Side-chain changes in a nanobody against methionine sulfoxide reductase MsrB

The target, peptide methionine sulfoxide reductase MsrB: MSTSDKISKSEDEWRRQLTPIQYDILRKRGTERPFSGAYHNHHVDGVYHCAGCGLDLFRSDAKFDSGCGWPSYFQPTASDRIIEKPDNSHGMVRTEVICRRCGGHLGHVFNDGPAPTGLRYCINSAAITFIPDPPAPKPE

The starting nanobody: QLQLVESGGGLVQAGGSMRLSCAASRNIDDYYMGWHRQAPGKQRELVAKIYDGRTDYADSVKGRFTISRDNTKNTVYLQMNSLKVEDTAVYYCAALISPDMYFYWGQGTQVTVSS

Structure prediction before any mutation:
């Protein structure tokens, strides 16, 4: 994804577009309460998109039950969909996960995940929206 | 940082009982606590969690395992009854606090269920 695909809006424009919880998470780097979001216990085939800009971020086949209280993925749809950067907040060093297109805060990534990547992308439900896959054609 | 130390594992016969303990190095009142397990060659899986007065269990252990916590002792317990050979695994205590999203893991304790 090139830099020409990035989206820049004023904070007032984001506030008008986003719900209060979406704005708090995507733009103010908030964190929803664990086990409170729409997707931590969600098991439907499809694609999770950035709630700010609609960029496809994670597929359901990379989703796993981590027990952490947020939707968890072992990889994004492609490496060019997210930015990872150091986060020293709360007295610890973490790796923040950011939407490549709009710069929205999504969550964090850790190295305690499952095969094949060993990674756990721990993502706020309010930072994403889900689009289910179409139903499979019936076999003839 | 928060440190967790499991104890109470060992060898037990199928049908038997065992209680695991997880001692925390500091106050755990605000932490979401859980037990995970990893059998040889398998992925680590959530077994039980306790948060905000609520408990939850994996289907494979419902009715047999009970998680509890004593915040005055900074300790979490896993009571395991009616143990089966398939319960054989390393059991890990885990702690999580919003907004960290980070799991604090114990070192693990081996549970071996013999037939």
């Amino acid at each position: 994804m090139s830099t020409s695909d990035k989206i820049s809006k004023s904070e007032d424009e984001w506030r008008r577009q986003l719900t209060p919880i979406q704005y708090d998470i995507l733009r103010k780097r908030g964190t929803e309460r664990p086990f409170s979001g729409a997707y931590h216990n969600h098991h439907v085939d499809g694609v999770y998109h950035c709630a700010g800009c609609g960029l496809d971020l994670f597929r359901s086949d990379a989703k796993f039950d981590s027990g952490c209280g947020w939707p968890s993925y072992f990889q994004p749809t492609a490496s060019d969909r997210i930015i990872e950067k150091p986060d020293n907040s709360h007295g610890m060093v973490r790796t923040e996960v950011i939407c490549r297109r709009c710069g929205g805060h999504l969550g964090h990534v850790f190295n305690d995940g499952p095969a094949p990547t060993g990674l756990r992308y721990c993502i706020n439900s309010a930072a994403i929206t889900f689009i289910p896959d179409p139903p499979a054609p019936k076999p003839e | 940082q928060l440190q967790l130390v499991e104890s109470g594992g060992g060898l037990v016969q199928a049908g038997g009982s065992m209680r695991l303990s997880c001692a925390a190095s500091r106050n755990i009142d605000d932490y979401y606590m859980g037990w995970h397990r990893q059998a040889p060659g398998k992925q680590r899986e959530l077994v039980a969690k306790i948060y905000d007065g609520r408990t939850d269990y994996a289907d494979s252990v419902k009715g047999r395992f009970t998680i509890s916590r004593d915040n005055t002792k900074n300790t979490v317990y896993l009571q395991m009854n009616s143990l089966k050979v398939e319960d054989t695994a390393v059991y890990y205590c885990a702690a999580l606090i919003s907004p960290d999203m980070y799991f604090y893991w114990g070192q693990g304790t081996q549970v071996t269920v013999s037939s």

The site on MsrB combined strand residues, including R94, F110, R120 and C122, with loops carrying T31 to F35, C68, W70, M92 and D112. The nanobody's CDR3 made most of the contacts, while CDR1 and CDR2 met the loop around target F35. Nothing was measured experimentally: all structures and binding effects were computed. Each variant was built on the best design so far, called the reference. Changes always refer to the binder, and the residues touched belong to the target.

1. Y102F and F103W altered two aromatics, the first lying against target M92 and F110, the second against C68 and R120. Versus the starting design, this was predicted to be an equally good binder, and the reference stood. F102 kept both partners, suggesting that the hydroxyl was dispensable, while W103 kept only C68.

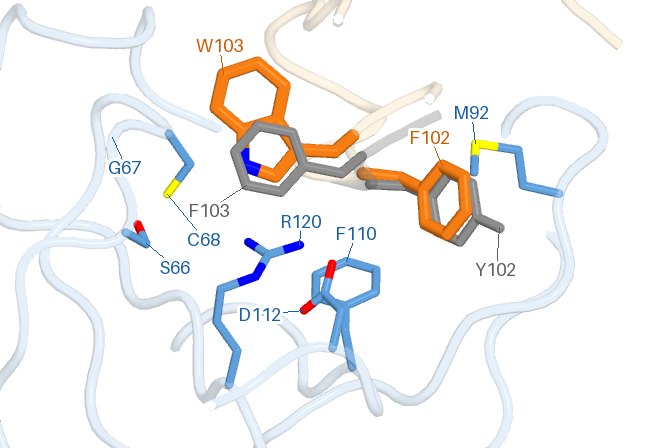
Y102F and F103W near target C68, M92, F110 and R120, with old side chains gray, new ones orange and target residues blue. Each close-up shows one of several predicted models, with close polar atoms joined by dashes; some don't hold up in repeat predictions, and the text doesn't count them.

2. D100Y and F103D replaced an aspartate, which touched target M92 and made a backbone hydrogen bond to R94, and the ring against C68 and R120. Once both were introduced, the nanobody became a far weaker binder in the prediction. It had no reliable pose; added bulk at 100 or charge at a nonpolar contact could have been responsible.

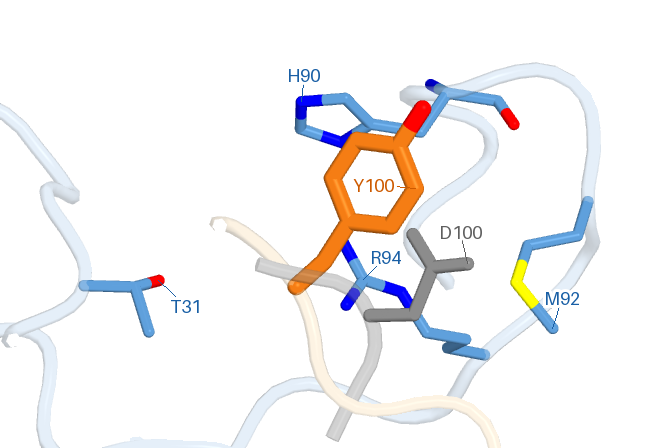
D100Y, laid onto the reference pose, near target T31, H90, M92 and R94.

3. D100Q and F103G changed the same neighbors of target M92, R94, C68 and R120. Within CDR3, the pair was computed to disfavor binding strongly. The nanobody could not be placed with confidence, perhaps because glycine removed a packing side chain and loosened the loop.

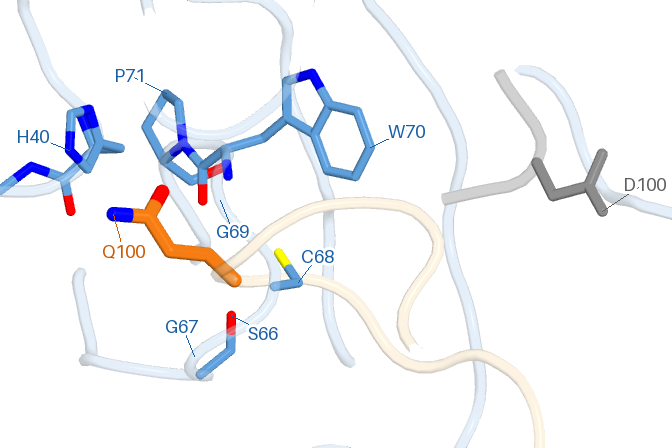
D100Q, superimposed on the reference pose, with target H40, C68 and W70.

4. F103M replaced the ring against target C68 and R120, and Y104R a tyrosine that only grazed M92. Under this variant, the predicted interaction was favored, and it became the reference. M103 touched C68, R104 had no steady partner, and binder D100 now packed against target R94. Flexible methionine may have let the loop settle differently, though neither change was tested alone.

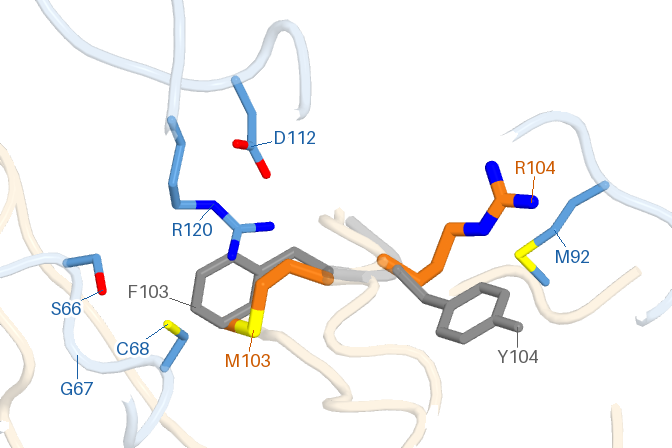
F103M and Y104R near target C68, M92, D112 and R120.

5. Y32L changed a CDR1 tyrosine resting on target P34 and F35, and Y102I the one on M92 and F110. The modelled outcome for engagement was a loss. L32 kept only F35, whereas I102 kept both partners and added R94. Poorer coverage of P34, or a branched residue constraining CDR3, might explain it.

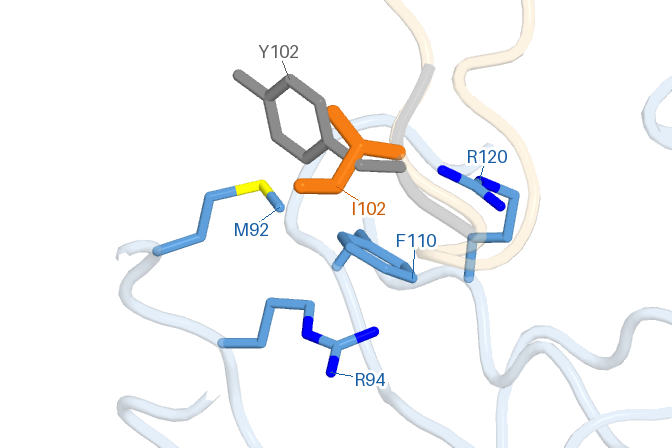
Y102I near target M92, R94, F110 and R120.

6. D100R and M101V changed two well-connected residues. In this reference, D100 formed a salt bridge with target R94 and a hydrogen bond with H90, while M101 lay among T31, W70, G107, F110 and C122. Together the changes gave a severely compromised predicted affinity. No dependable pose emerged, plausibly because arginine repelled R94 and valine lacked methionine's reach.

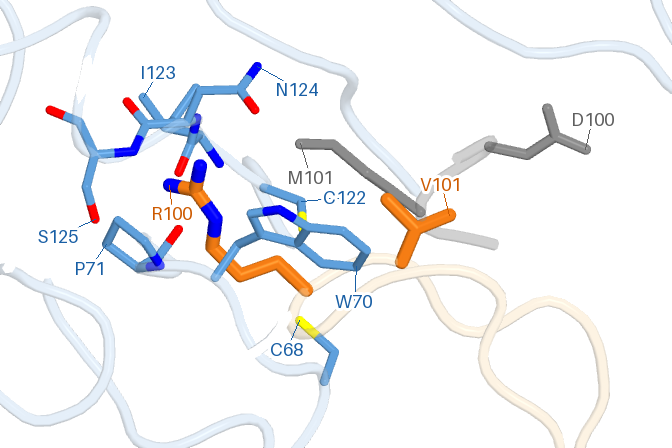
D100R and M101V, laid onto the reference pose, with target C68, W70 and C122.

7. D100E lengthened the acid paired with target R94, and M103L branched the side chain on C68. Versus the reference, this was predicted to be much the weaker binder. Its placement was uncertain although charge and hydrophobicity were preserved, which suggested that shape mattered here.

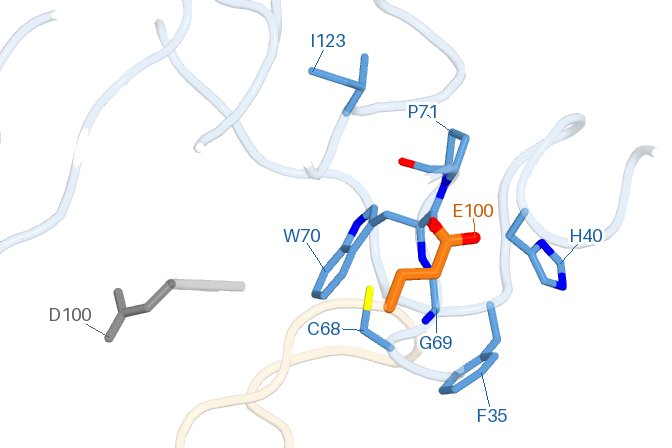
D100E, superimposed on the reference pose, with target F35, C68 and W70.

8. L96V shortened a leucine on target P34 and W70, and S98T enlarged a serine that brushed the same pair. With both introduced, the modelled binding was neither tighter nor weaker, and neither was kept. V96 met C68 and W70 while T98 covered P34, so the packing seemed merely redistributed.

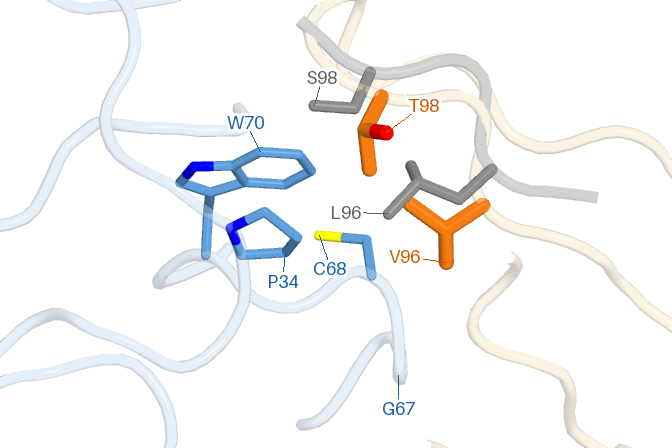
L96V and S98T near target P34, C68 and W70.

9. D100E again extended the partner of target R94, while Y102G removed the ring on M92 and F110. These CDR3 changes were predicted to disfavor binding heavily. No convincing complex formed; losing the cover over F110 may have compounded a poor fit of glutamate.

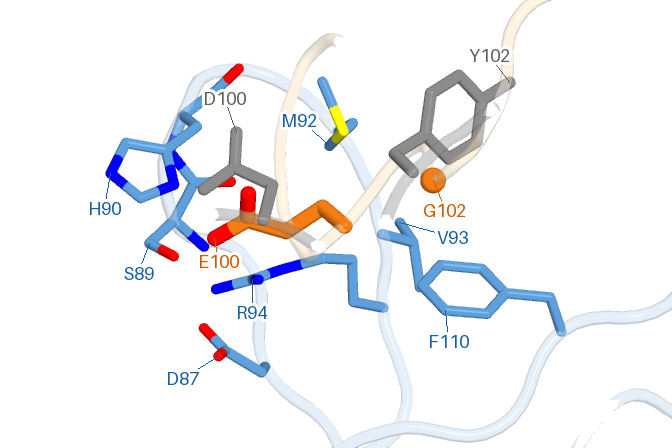
D100E and Y102G, laid onto the reference pose, near target M92, R94 and F110.

10. L96V, at the contact with target P34 and W70, was paired with P99S, whose proline packed against T31 and made a backbone hydrogen bond to it. Under this variant, the computed interaction was favored, and both changes were carried forward. V96 touched C68 and W70, and S99 only skimmed H90 and R94. Binder Y32 and Q43 gained hydrogen bonds to target R33 and the A115 backbone, respectively, although binder D100 lost its salt bridge. The benefit may therefore have been indirect.

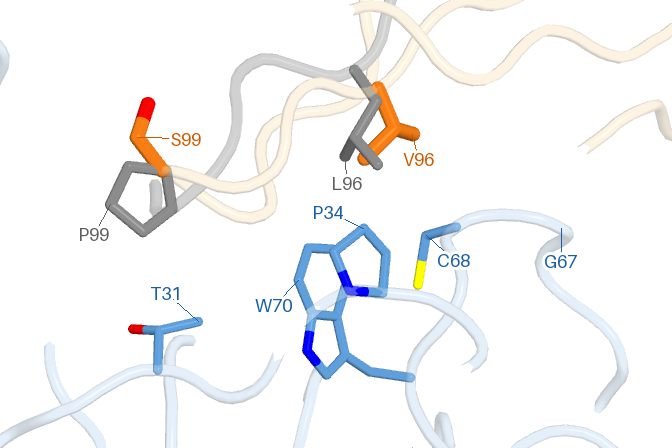
L96V and P99S near target T31, P34, C68 and W70.

11. D100Y and M101Y put rings in place of the aspartate by target M92 and R94 and the methionine among W70, F110 and C122. The predicted outcome for engagement was a large loss. No trustworthy pose remained, and crowding in the methionine's pocket was one likely cause.

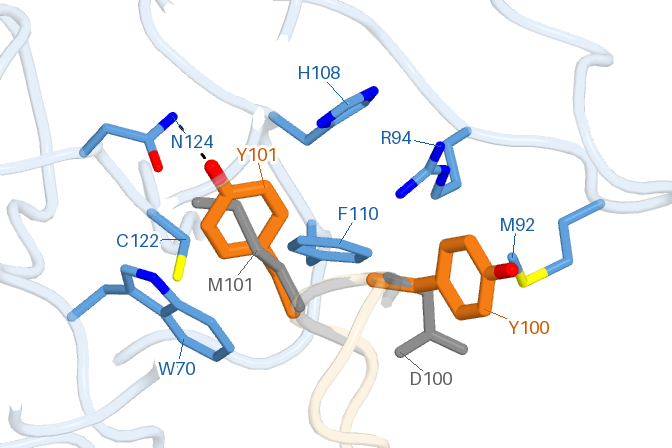
D100Y and M101Y with target W70, R94, F110 and C122.

12. D52T replaced a CDR2 aspartate salt-bridged to target R33, and S99L the serine near H90 and R94. Introduced together, they left the predicted affinity about the same, and the reference stood. T52 had no lasting contact and L99 reached T31, so new packing may have offset the lost charge pair.

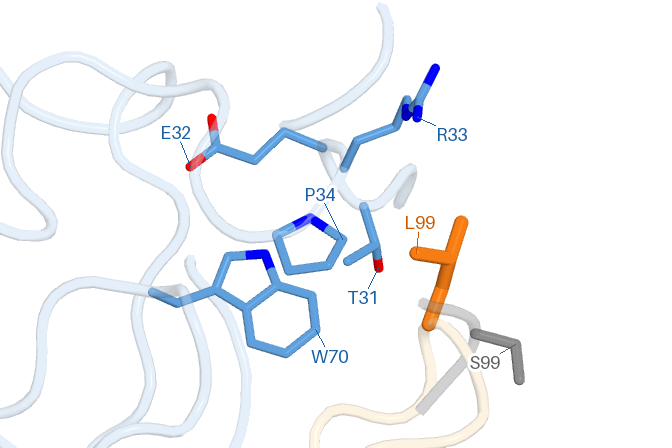
S99L near target T31, R33, P34 and W70.

13. V96K changed the valine on target C68 and W70, and Y102I the tyrosine on M92 and F110. Versus the reference, this was expected to be a far weaker binder. It found no well-defined pose. Since I102 had allowed one in variant 5, a lysine charge against nonpolar surface was the likelier cause.

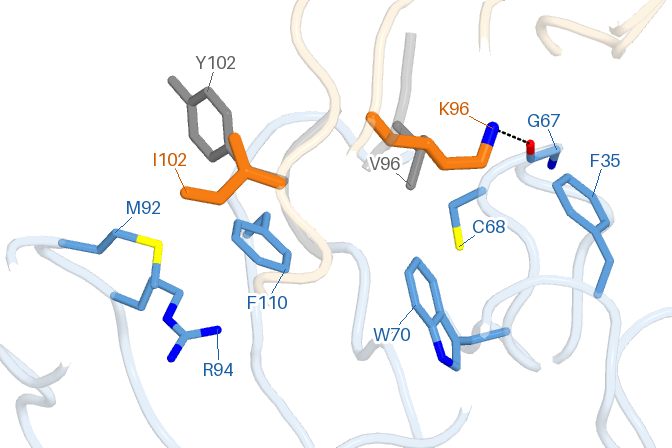
V96K and Y102I with target C68, W70, M92 and F110.

14. S99P restored proline where serine had grazed target H90 and R94, and Y102M replaced the ring on M92 and F110. Once both were introduced, the nanobody became a tighter predicted binder and the new reference. P99 rested on T31, and M102 on R94 and F110. Proline may have stiffened the loop while methionine adapted to the strand surface, but their contributions were not separated.

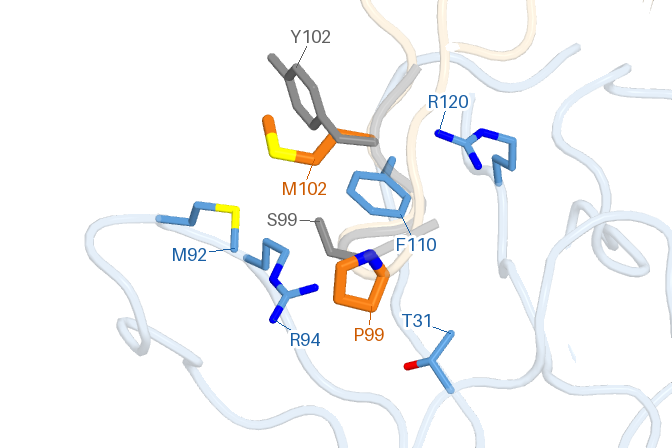
S99P and Y102M near target T31, M92, R94 and F110.

15. M102P and M103L replaced the methionine on target R94 and F110 and its neighbor on C68 and R120. The pair was computed to disfavor binding. P102 touched M92 and F110, and L103 met D112 and R120, but the pose shifted and binder V96, S98 and P99 lost target W70, P34 and T31, respectively. Proline's backbone constraint may have displaced the loop.

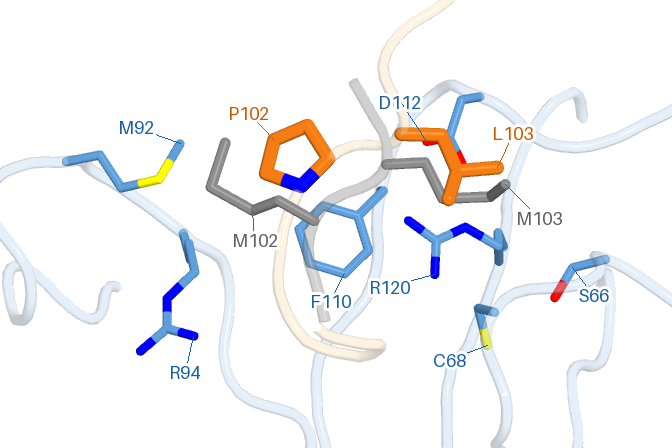
M102P and M103L near target M92, F110, D112 and R120.

16. D52F replaced the acid paired with target R33, and P99W the proline on T31. Introduced into the binder, they gave a badly compromised predicted affinity. F52 lay on F35, and W99 on H90 and M92. Losing the salt bridge had been tolerated in variant 12, so the bulk of one or both rings seemed the better explanation.

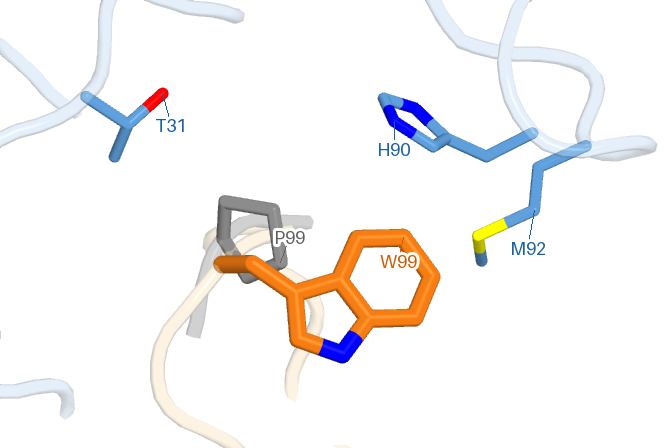
P99W near target T31, H90 and M92.

The best design was variant 14, which carried L96V, Y102M, F103M and Y104R and was predicted to bind far better than the start, with a confidently modelled interface: QLQLVESGGGLVQAGGSMRLSCAASRNIDDYYMGWHRQAPGKQRELVAKIYDGRTDYADSVKGRFTISRDNTKNTVYLQMNSLKVEDTAVYYCAAVISPDMMMRWGQGTQVTVSS

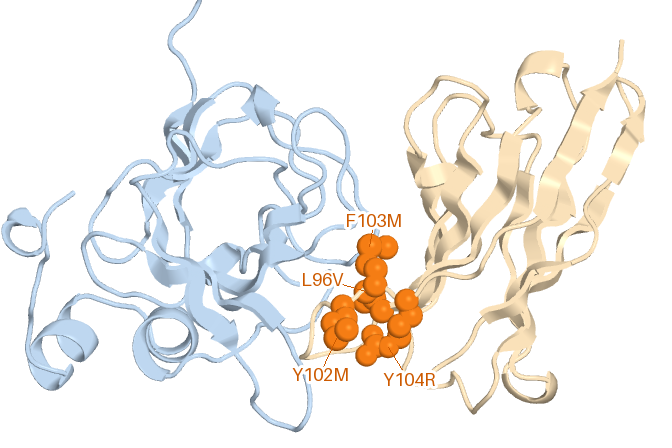
The final complex, with MsrB pale blue, the nanobody pale orange and side chains that differ from the start as orange spheres.

The predictions favored a CDR3 of moderately sized, mostly nonpolar side chains: valine at 96 against target C68 and W70, proline at 99 against T31, and methionines at 101 to 103. Binder M101 reached among target W70, G107, F110 and C122, M102 covered R94 and F110, and M103 lay on C68 and R120. Aspartate appeared preferred at 100, where the backbone bonded to target R94; every variant replacing it fared far worse, though each carried a second change.

Around this core, the favored design kept binder Y32 on target P34 and F35, with framework Q43 and W105 hydrogen-bonded to the target loop from D112 to A115. Binder positions 52, 98 and 99 tolerated some variation. With the caution that all changes came in pairs, the predictions argued against charge at 96 or 103, glycine at 102 or 103, proline at 102, leucine at 103, large rings at 52 and 99, and replacing D100 or M101.